Substitutions in a minibinder directed at a DUF4269 domain-containing protein

The target is a DUF4269 domain-containing protein from Marinifilaceae.

Target sequence: MKTHTRFENIDYLKNGNEKQQRAYNLLTRCRVLEKLSPFDPILVGTIPINIDIESSDLDIICYCEDRDHFKKLLTAEFGHLIGFRIWATVDRPTQDTFAYFIMDGFVVEIVGKNIPTKKQVAYRNMIIENKLINQRGEAFRKRIVDLKHKGYKTEPAFRMELGLQGNSYNALLGLESEMS

Starting binder sequence: MKMSEKDRKLAEKLDKAFDAFVDFQENSDDPEKIAKVADIMDGEDLSGSFLDALRDINVALNQ

Predicted structure:
């Protein structure tokens, strides 16, 4: 199965690691992605690709052209949940809208941009990271997780393990064409 | 749905971080901190997580 078709839904979480299974059950029971269906939601981050740690959040990216509609939907569907906050940037090129809340010990974050979800950097990075894990095997995956336990963010951990020089935050995107 | 004490404490921690960010955005004129916060916010696009940015901003503002 090609990597990017794998993440079109969350079925791959059902029989995954313990946190992946908890995420599957929560997102399904609460119909989180179903409620976001008008906005092409995709679960991204570390949990989908089995490099999660205990503090890993549920990160959902969305595509929205109408920020007011998106904000109203987020508030209507999730505004009653513990910790709910919503914020919209106005001075950034991407003009993000984001909300977060807490469910069953997960911090859930939803970010909407006026960029199709499969073109957002967060998705593309996850696809690259997943391909690297699959190509390099379980020992590589465990070394990434070990670095994250030491406090490294995900992208730096991959750069360190690959021996990539420099501090470019987008260094992994340079690999995208080589991994098709 | 019953709220757990763990969830309540997590919400309180996030609320403090969020409120500190909003207060900084509204009230600060410190150019060094403004530049640092802007750099952290530019990194948010790669993670897909504004919450990661908020956590880093809180660390930066308390230095």
């Amino acid at each position: 199965m090609k990597t990017h078709t794998r993440f079109e839904n969350i079925d791959y979480l059902k029989n995954g690691n313990e946190k992946q299974q908890r995420a599957y059950n929560l997102l399904t029971r609460c119909r989180v992605l179903e409620k976001l269906s008008p906005f092409d939601p995709i679960l991204v981050g570390t949990i989908p690709i089995n490099i999660d740690i205990e503090s890993s959040d549920l990160d959902i990216i969305c595509y929205c052209e109408d920020r007011d509609h998106f904000k109203k939907l987020l508030t209507a569907e999730f505004g009653h949940l513990i910790g709910f906050r919503i914020w919209a940037t106005v001075d950034r090129p991407t003009q993000d809208t984001f909300a977060y809340f807490i469910m069953d010990g997960f911090v859930v974050e939803i970010v909407g941009k006026n960029i199709p979800t499969k073109k957002q950097v967060a998705y593309r990075n996850m696809i690259i990271e997943n391909k690297l894990i699959n190509q390099r095997g379980e020992a590589f995956r465990k070394r990434i997780v070990d670095l994250k336990h030491k406090g490294y963010k995900t992208e730096p951990a991959f750069r360190m393990e690959l021996g990539l020089q420099g501090n470019s935050y987008n260094a992994l995107l340079g690999l995208e064409s080589e991994m098709s | 749905m019953k709220m757990s004490e763990k969830d309540r404490k997590l919400a309180e921690k996030l609320d403090k971080a969020f409120d500190a960010f909003v207060d900084f955005q509204e009230n600060s004129d410190d150019p060094e901190k403004i530049a640092k916060v802007a750099d952290i916010m530019d990194g948010e696009d790669l993670s897909g997580s504004f919450l990661d940015a908020l956590r880093d901003i809180n660390v930066a503002l308390n230095q």

All structures and binding effects described here, however plausible, are computed rather than measured.

Design 1 introduces V22->A and L51->Y into the starting binder, the current lead. Binder V22 grazes target W87, while L51 rests against target Y100, V107 and E109. The resulting complex is likely looser than with the current lead. The binder shifts, A22 has no lasting contact, and Y51 only brushes target D57. Tyrosine may be too large for this site, although V22->A could contribute.

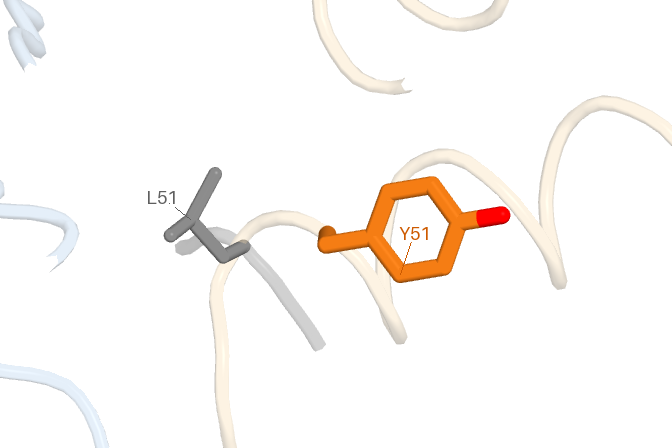
L51->Y with the old binder laid onto the new pose and no target residue near enough to draw (in close-ups, old side chains are gray, new ones orange and target residues blue). Throughout, dashed lines are the polar contacts of just the one model drawn; a bond that most other predictions lack is treated as absent in the text.

Design 2 combines L10->K and L14->H in the first helix. Both leucines cover target I102 and V107, and L14 also meets Y100. Following these substitutions, the target is predicted to be bound less well than by the current lead. K10 hydrogen-bonds to the backbone of target G105 and H14 keeps Y100 and V107, but neither reaches I102. Polar side chains probably suit this hydrophobic patch poorly.

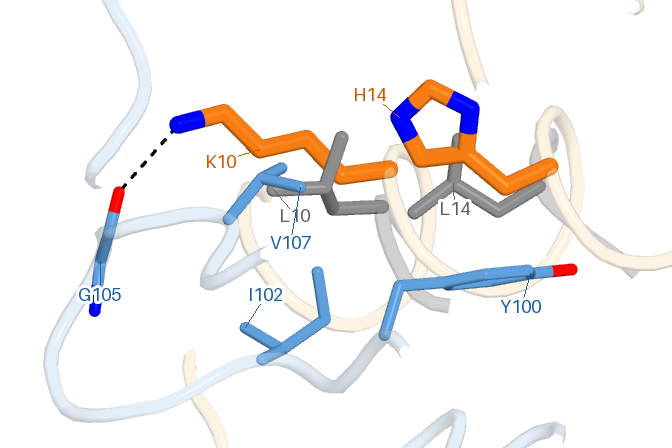
L10->K and L14->H with target Y100, I102, G105 and V107.

Design 3 makes A38->D and D45->E in the second helix. A38 has no stable target contact, whereas D45 forms salt bridges with target R92 and K113 and lies near D96. The pair is expected to raise affinity and enters the current lead. D38 brushes R92. E45 keeps the R92 salt bridge, lies along target R92, P93 and T94, and makes a backbone hydrogen bond with K113. The longer side chain may help by covering this loop and escaping repulsion from D96, but neither substitution is tested alone.

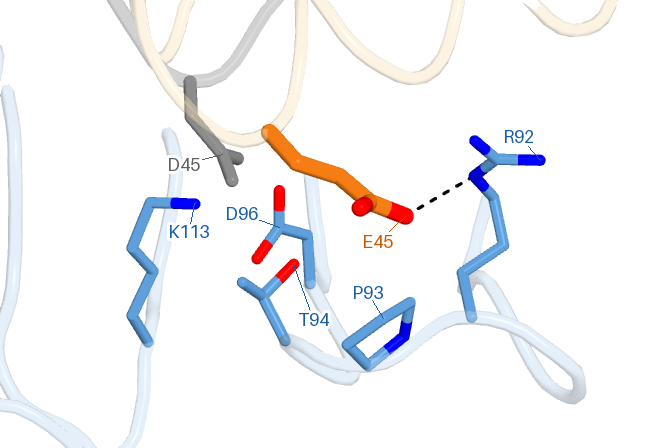
D45->E with target R92, P93, T94, D96 and K113.

Design 4 carries F18->Y. In the first helix, F18 nestles against R85, W87 and Y100 on the target's strands. The binder bearing F18->Y is predicted to underperform the current lead by a wide margin. The complex cannot be modelled reliably. Since only a hydroxyl is added, the site may lack room or a suitable partner for a polar group.

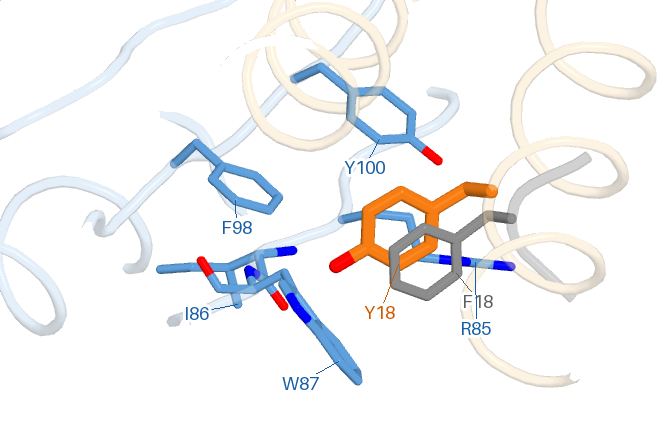
F18->Y laid onto the earlier pose, with target R85, I86, W87, F98 and Y100.

Design 5 makes M41->L in the second helix, where methionine leans on target R92. This substitution probably impairs binding severely. No dependable binding position emerges. Branched leucine may fit less well than flexible methionine, but the contacts do not explain so large an effect.

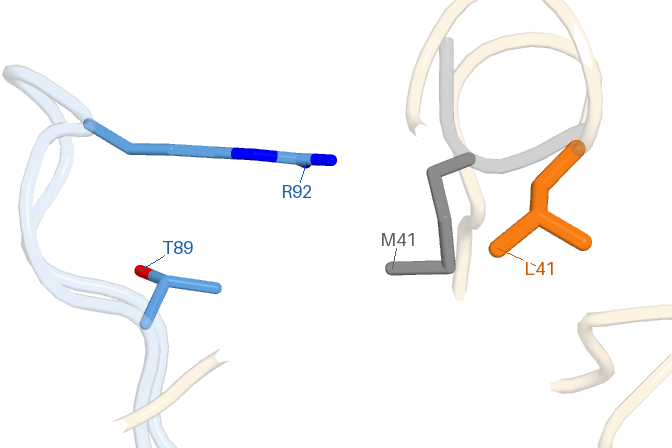
M41->L with target T89 and R92.

Design 6 tests L10->I, replacing a leucine that touches target I102, G105 and V107. The complex is likely tighter than with the current lead, and I10 is retained. Isoleucine keeps I102 and G105 but leaves V107. Nearby, binder D7 gains contact with target I82 and M103, and binder M3 moves from I82 to D104. The altered branching may seat the start of the helix better while preserving hydrophobic cover.

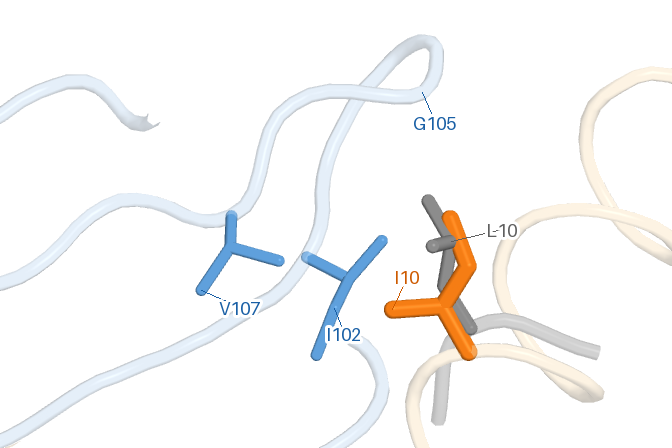
L10->I with target I102, G105 and V107.

Design 7 applies F18->Y to the updated lead, in which F18 still contacts target R85, W87 and Y100. Following the substitution, the target is predicted to be bound far worse. Again the binder cannot be placed with confidence, suggesting that I10 does not make the hydroxyl any easier to accommodate.

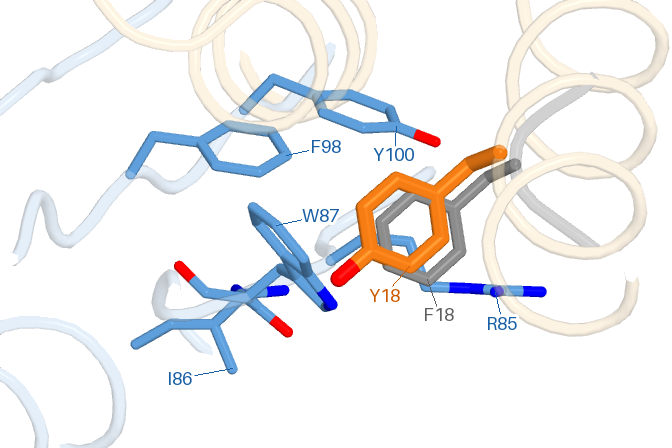
F18->Y superposed on the earlier pose, with target R85, I86, W87, F98 and Y100.

Design 8 pairs F18->Y with E44->I. F18 holds the same contacts, and binder E44 forms a salt bridge with target K113 close to D96. The pair is expected to lower affinity sharply. There is no reliable model of the complex. Y18 alone has a similar effect, so little can be inferred about I44.

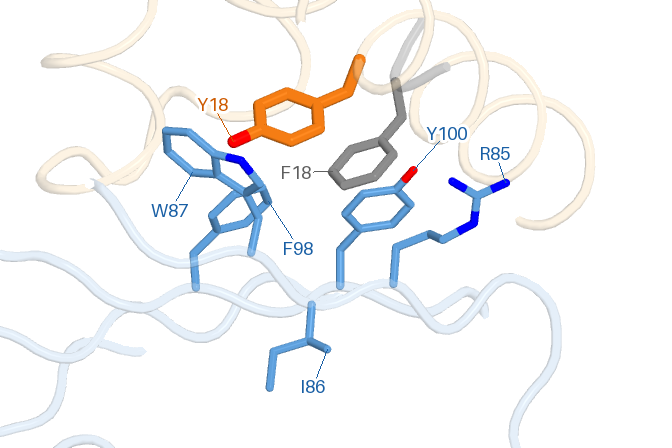
F18->Y overlaid on the earlier pose, with target R85, I86, W87, F98 and Y100.

Design 9 introduces L51->V and N58->E in the third helix. L51 contacts target Y100, V107 and E109, with a backbone hydrogen bond to E109, while N58 has no persistent target partner. This binder is predicted to outperform the current lead and replaces it. V51 preserves those interactions, and E58 likewise makes no lasting contact. Binder L54 now reaches Y100, and binder E44 pairs with target R92 as D38 and D42 release it. The smaller valine may let the helix settle closer, though a contribution from E58 cannot be excluded.

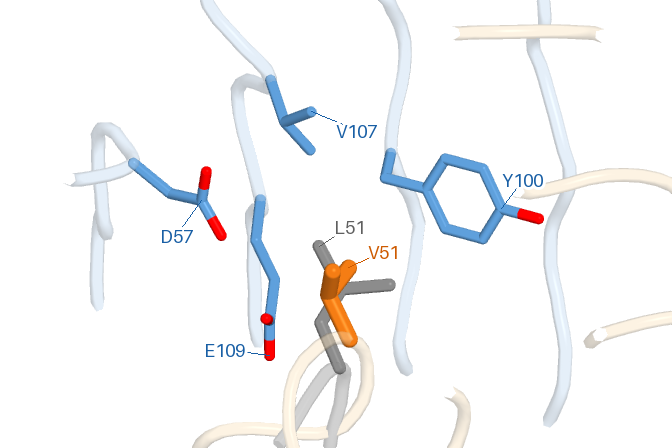
L51->V with target D57, Y100, V107 and E109.

Design 10 makes R8->H and F50->H. Binder R8 touches target I82, and F50 lies against target W87 and F98, with a backbone hydrogen bond to E109. The pair probably makes little difference to binding and is not carried forward. H8 still touches I82. H50 loses W87 but keeps F98 and the backbone bond, reaches target V111, and hydrogen-bonds to D96 and E109. These polar interactions may offset the lost aromatic contact.

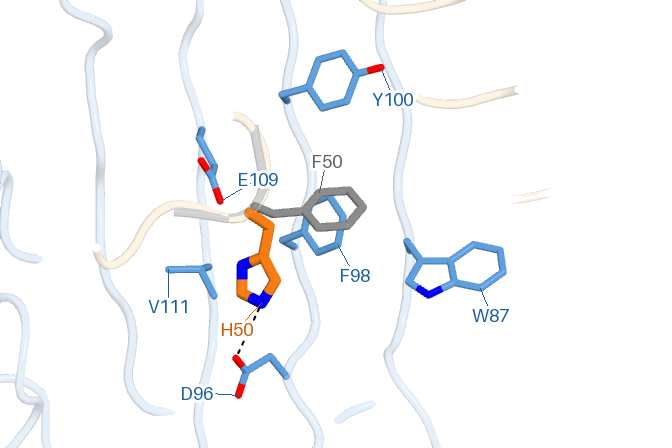
F50->H with target W87, D96, F98, Y100, E109 and V111.

Design 11 combines S4->E and D7->Y. S4 skims target I82, while D7 sits against I82, I102 and M103 and hydrogen-bonds to the backbone of target D104 and G105. The complex is likely much looser than with the current lead. Its geometry is left undetermined. A bulky tyrosine would probably disrupt the hydrogen bonds to this loop, although the effect of E4 is not separated.

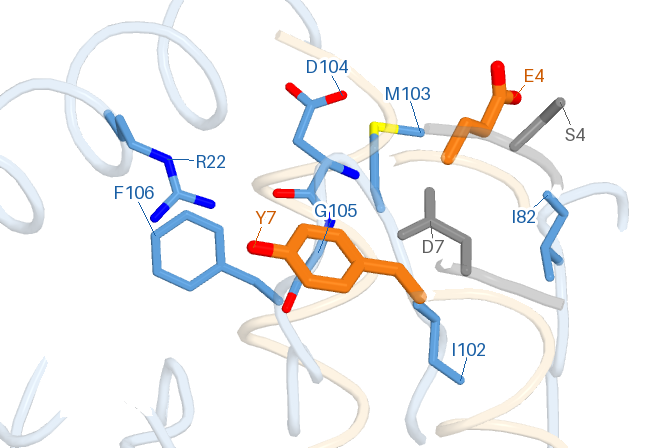
S4->E and D7->Y laid onto the earlier pose, with target R22, I82, I102, M103, D104, G105 and F106.

Design 12 introduces M41->F and V51->L. M41 now makes a backbone hydrogen bond with target R92, and V51 contacts target Y100, V107 and E109. Following these substitutions, the target is predicted to be bound worse than by the current lead. F41 presses against target W87 and R92 without the hydrogen bond, and L51 adds F98 to the contacts of valine. Binder L54 loses Y100, and E44 loses its R92 salt bridge. This fits a preference for a small residue at 51, but F41 may share the blame.

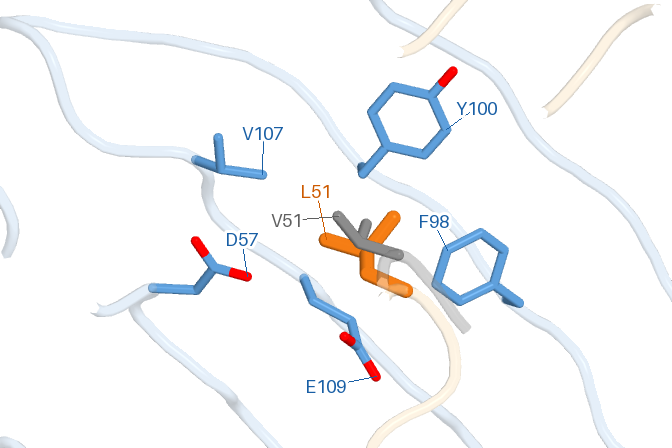
V51->L with target D57, F98, Y100, V107 and E109.

Design 13 makes D15->Y and R55->F. Binder D15 forms a salt bridge with target R85, as does binder R55 with target D57. The substitutions are expected to lower affinity greatly. No trustworthy arrangement of the complex is obtained. Each replaces a complementary charge with an uncharged ring, and either or both could be responsible.

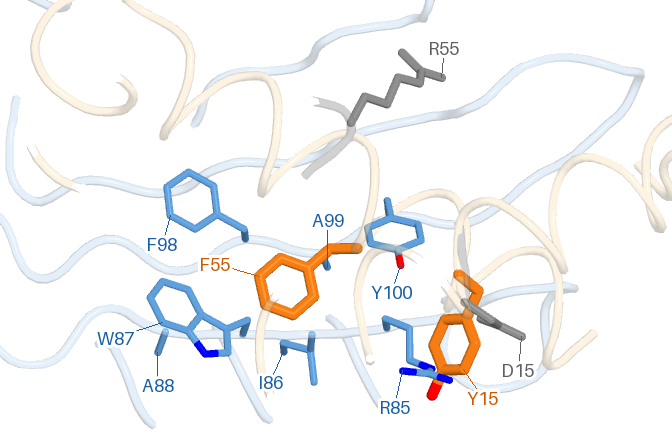
D15->Y and R55->F laid onto the earlier pose, with target R85, I86, W87, A88, F98, A99 and Y100.

Design 14 carries A11->L and E44->Q. A11 lightly touches target I82, G83 and I102, while E44 pairs with target R92, rests on F98 and lies near D96. This binder is predicted to underperform the current lead. L11 lies against I102, but Q44 only grazes target D96 and K113. Losing the salt bridge may outweigh any relief of repulsion from D96, and the larger L11 could also crowd the first helix.

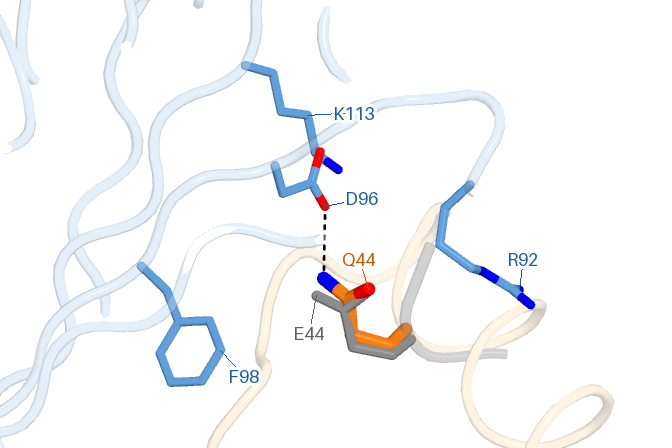
E44->Q with target R92, D96, F98 and K113.

Design 15 combines R8->M and D15->W, replacing residues that respectively touch target I82 and pair with target R85. These substitutions probably impair binding badly. The binder's position is too uncertain to assign contacts. As in design 13, an aromatic ring displaces the acid facing R85, which points toward D15 without isolating it.

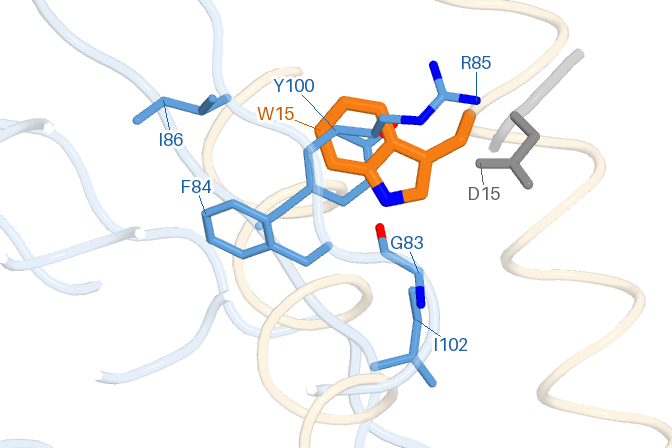
D15->W laid onto the earlier pose, with target G83, F84, R85, I86, Y100 and I102.

Design 16 tests F18->Q, removing the ring that contacts target R85, W87 and Y100. The complex is likely far looser than with the current lead. Q18 hydrogen-bonds to R85 and Y100 and still lies against R85, but loses close packing with W87 and Y100. Together with the tyrosine designs, this suggests that the site needs a nonpolar ring, for which hydrogen bonds are a poor replacement.

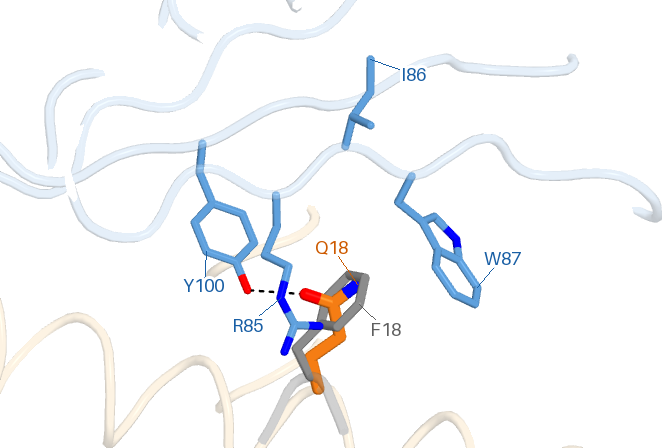
F18->Q with target R85, I86, W87 and Y100.

The best binder overall is design 9, which carries L10->I, A38->D, D45->E, L51->V and N58->E. It is predicted to bind far better than the starting binder, with a confidently modelled interface.

Final binder sequence: MKMSEKDRKIAEKLDKAFDAFVDFQENSDDPEKIAKVDDIMDGEELSGSFVDALRDIEVALNQ

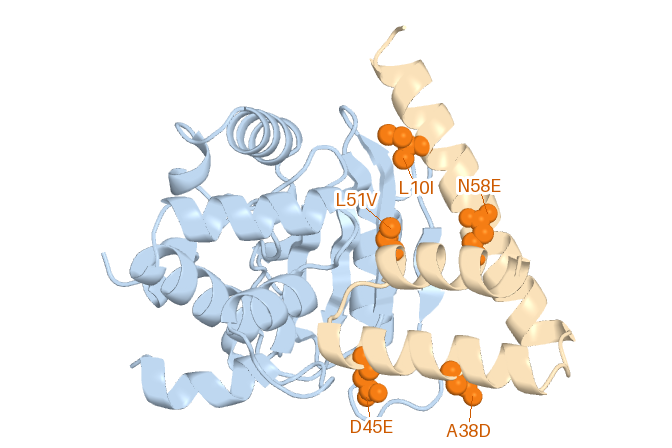
The final complex, with the target in pale blue, the binder in pale orange and side chains that differ from the start as orange spheres.

For this target, the predictions favor closely fitted hydrophobic side chains across the exposed strands. The clearest requirement is phenylalanine at binder position 18, against target R85, W87 and Y100. Isoleucine at 10 is preferred to leucine over target I102, and the best design keeps leucine at 14 and a compact valine at 51 against Y100 and V107. Position 50 appears more tolerant, accepting phenylalanine or histidine.

Around this core, the predictions favor keeping binder D7 against the backbone of the target's D104–G105 loop, D15 opposite target R85, M41 and glutamates at 44 and 45 near target R92, and R55 opposite target D57. Most of these preferences rest on paired substitutions and are less certain. The changes to avoid are tyrosine or glutamine at 18, leucine at 41 and, more tentatively, polar residues at 10 and 14, large residues at 51, and aromatic rings in place of the charges at 7, 15 and 55.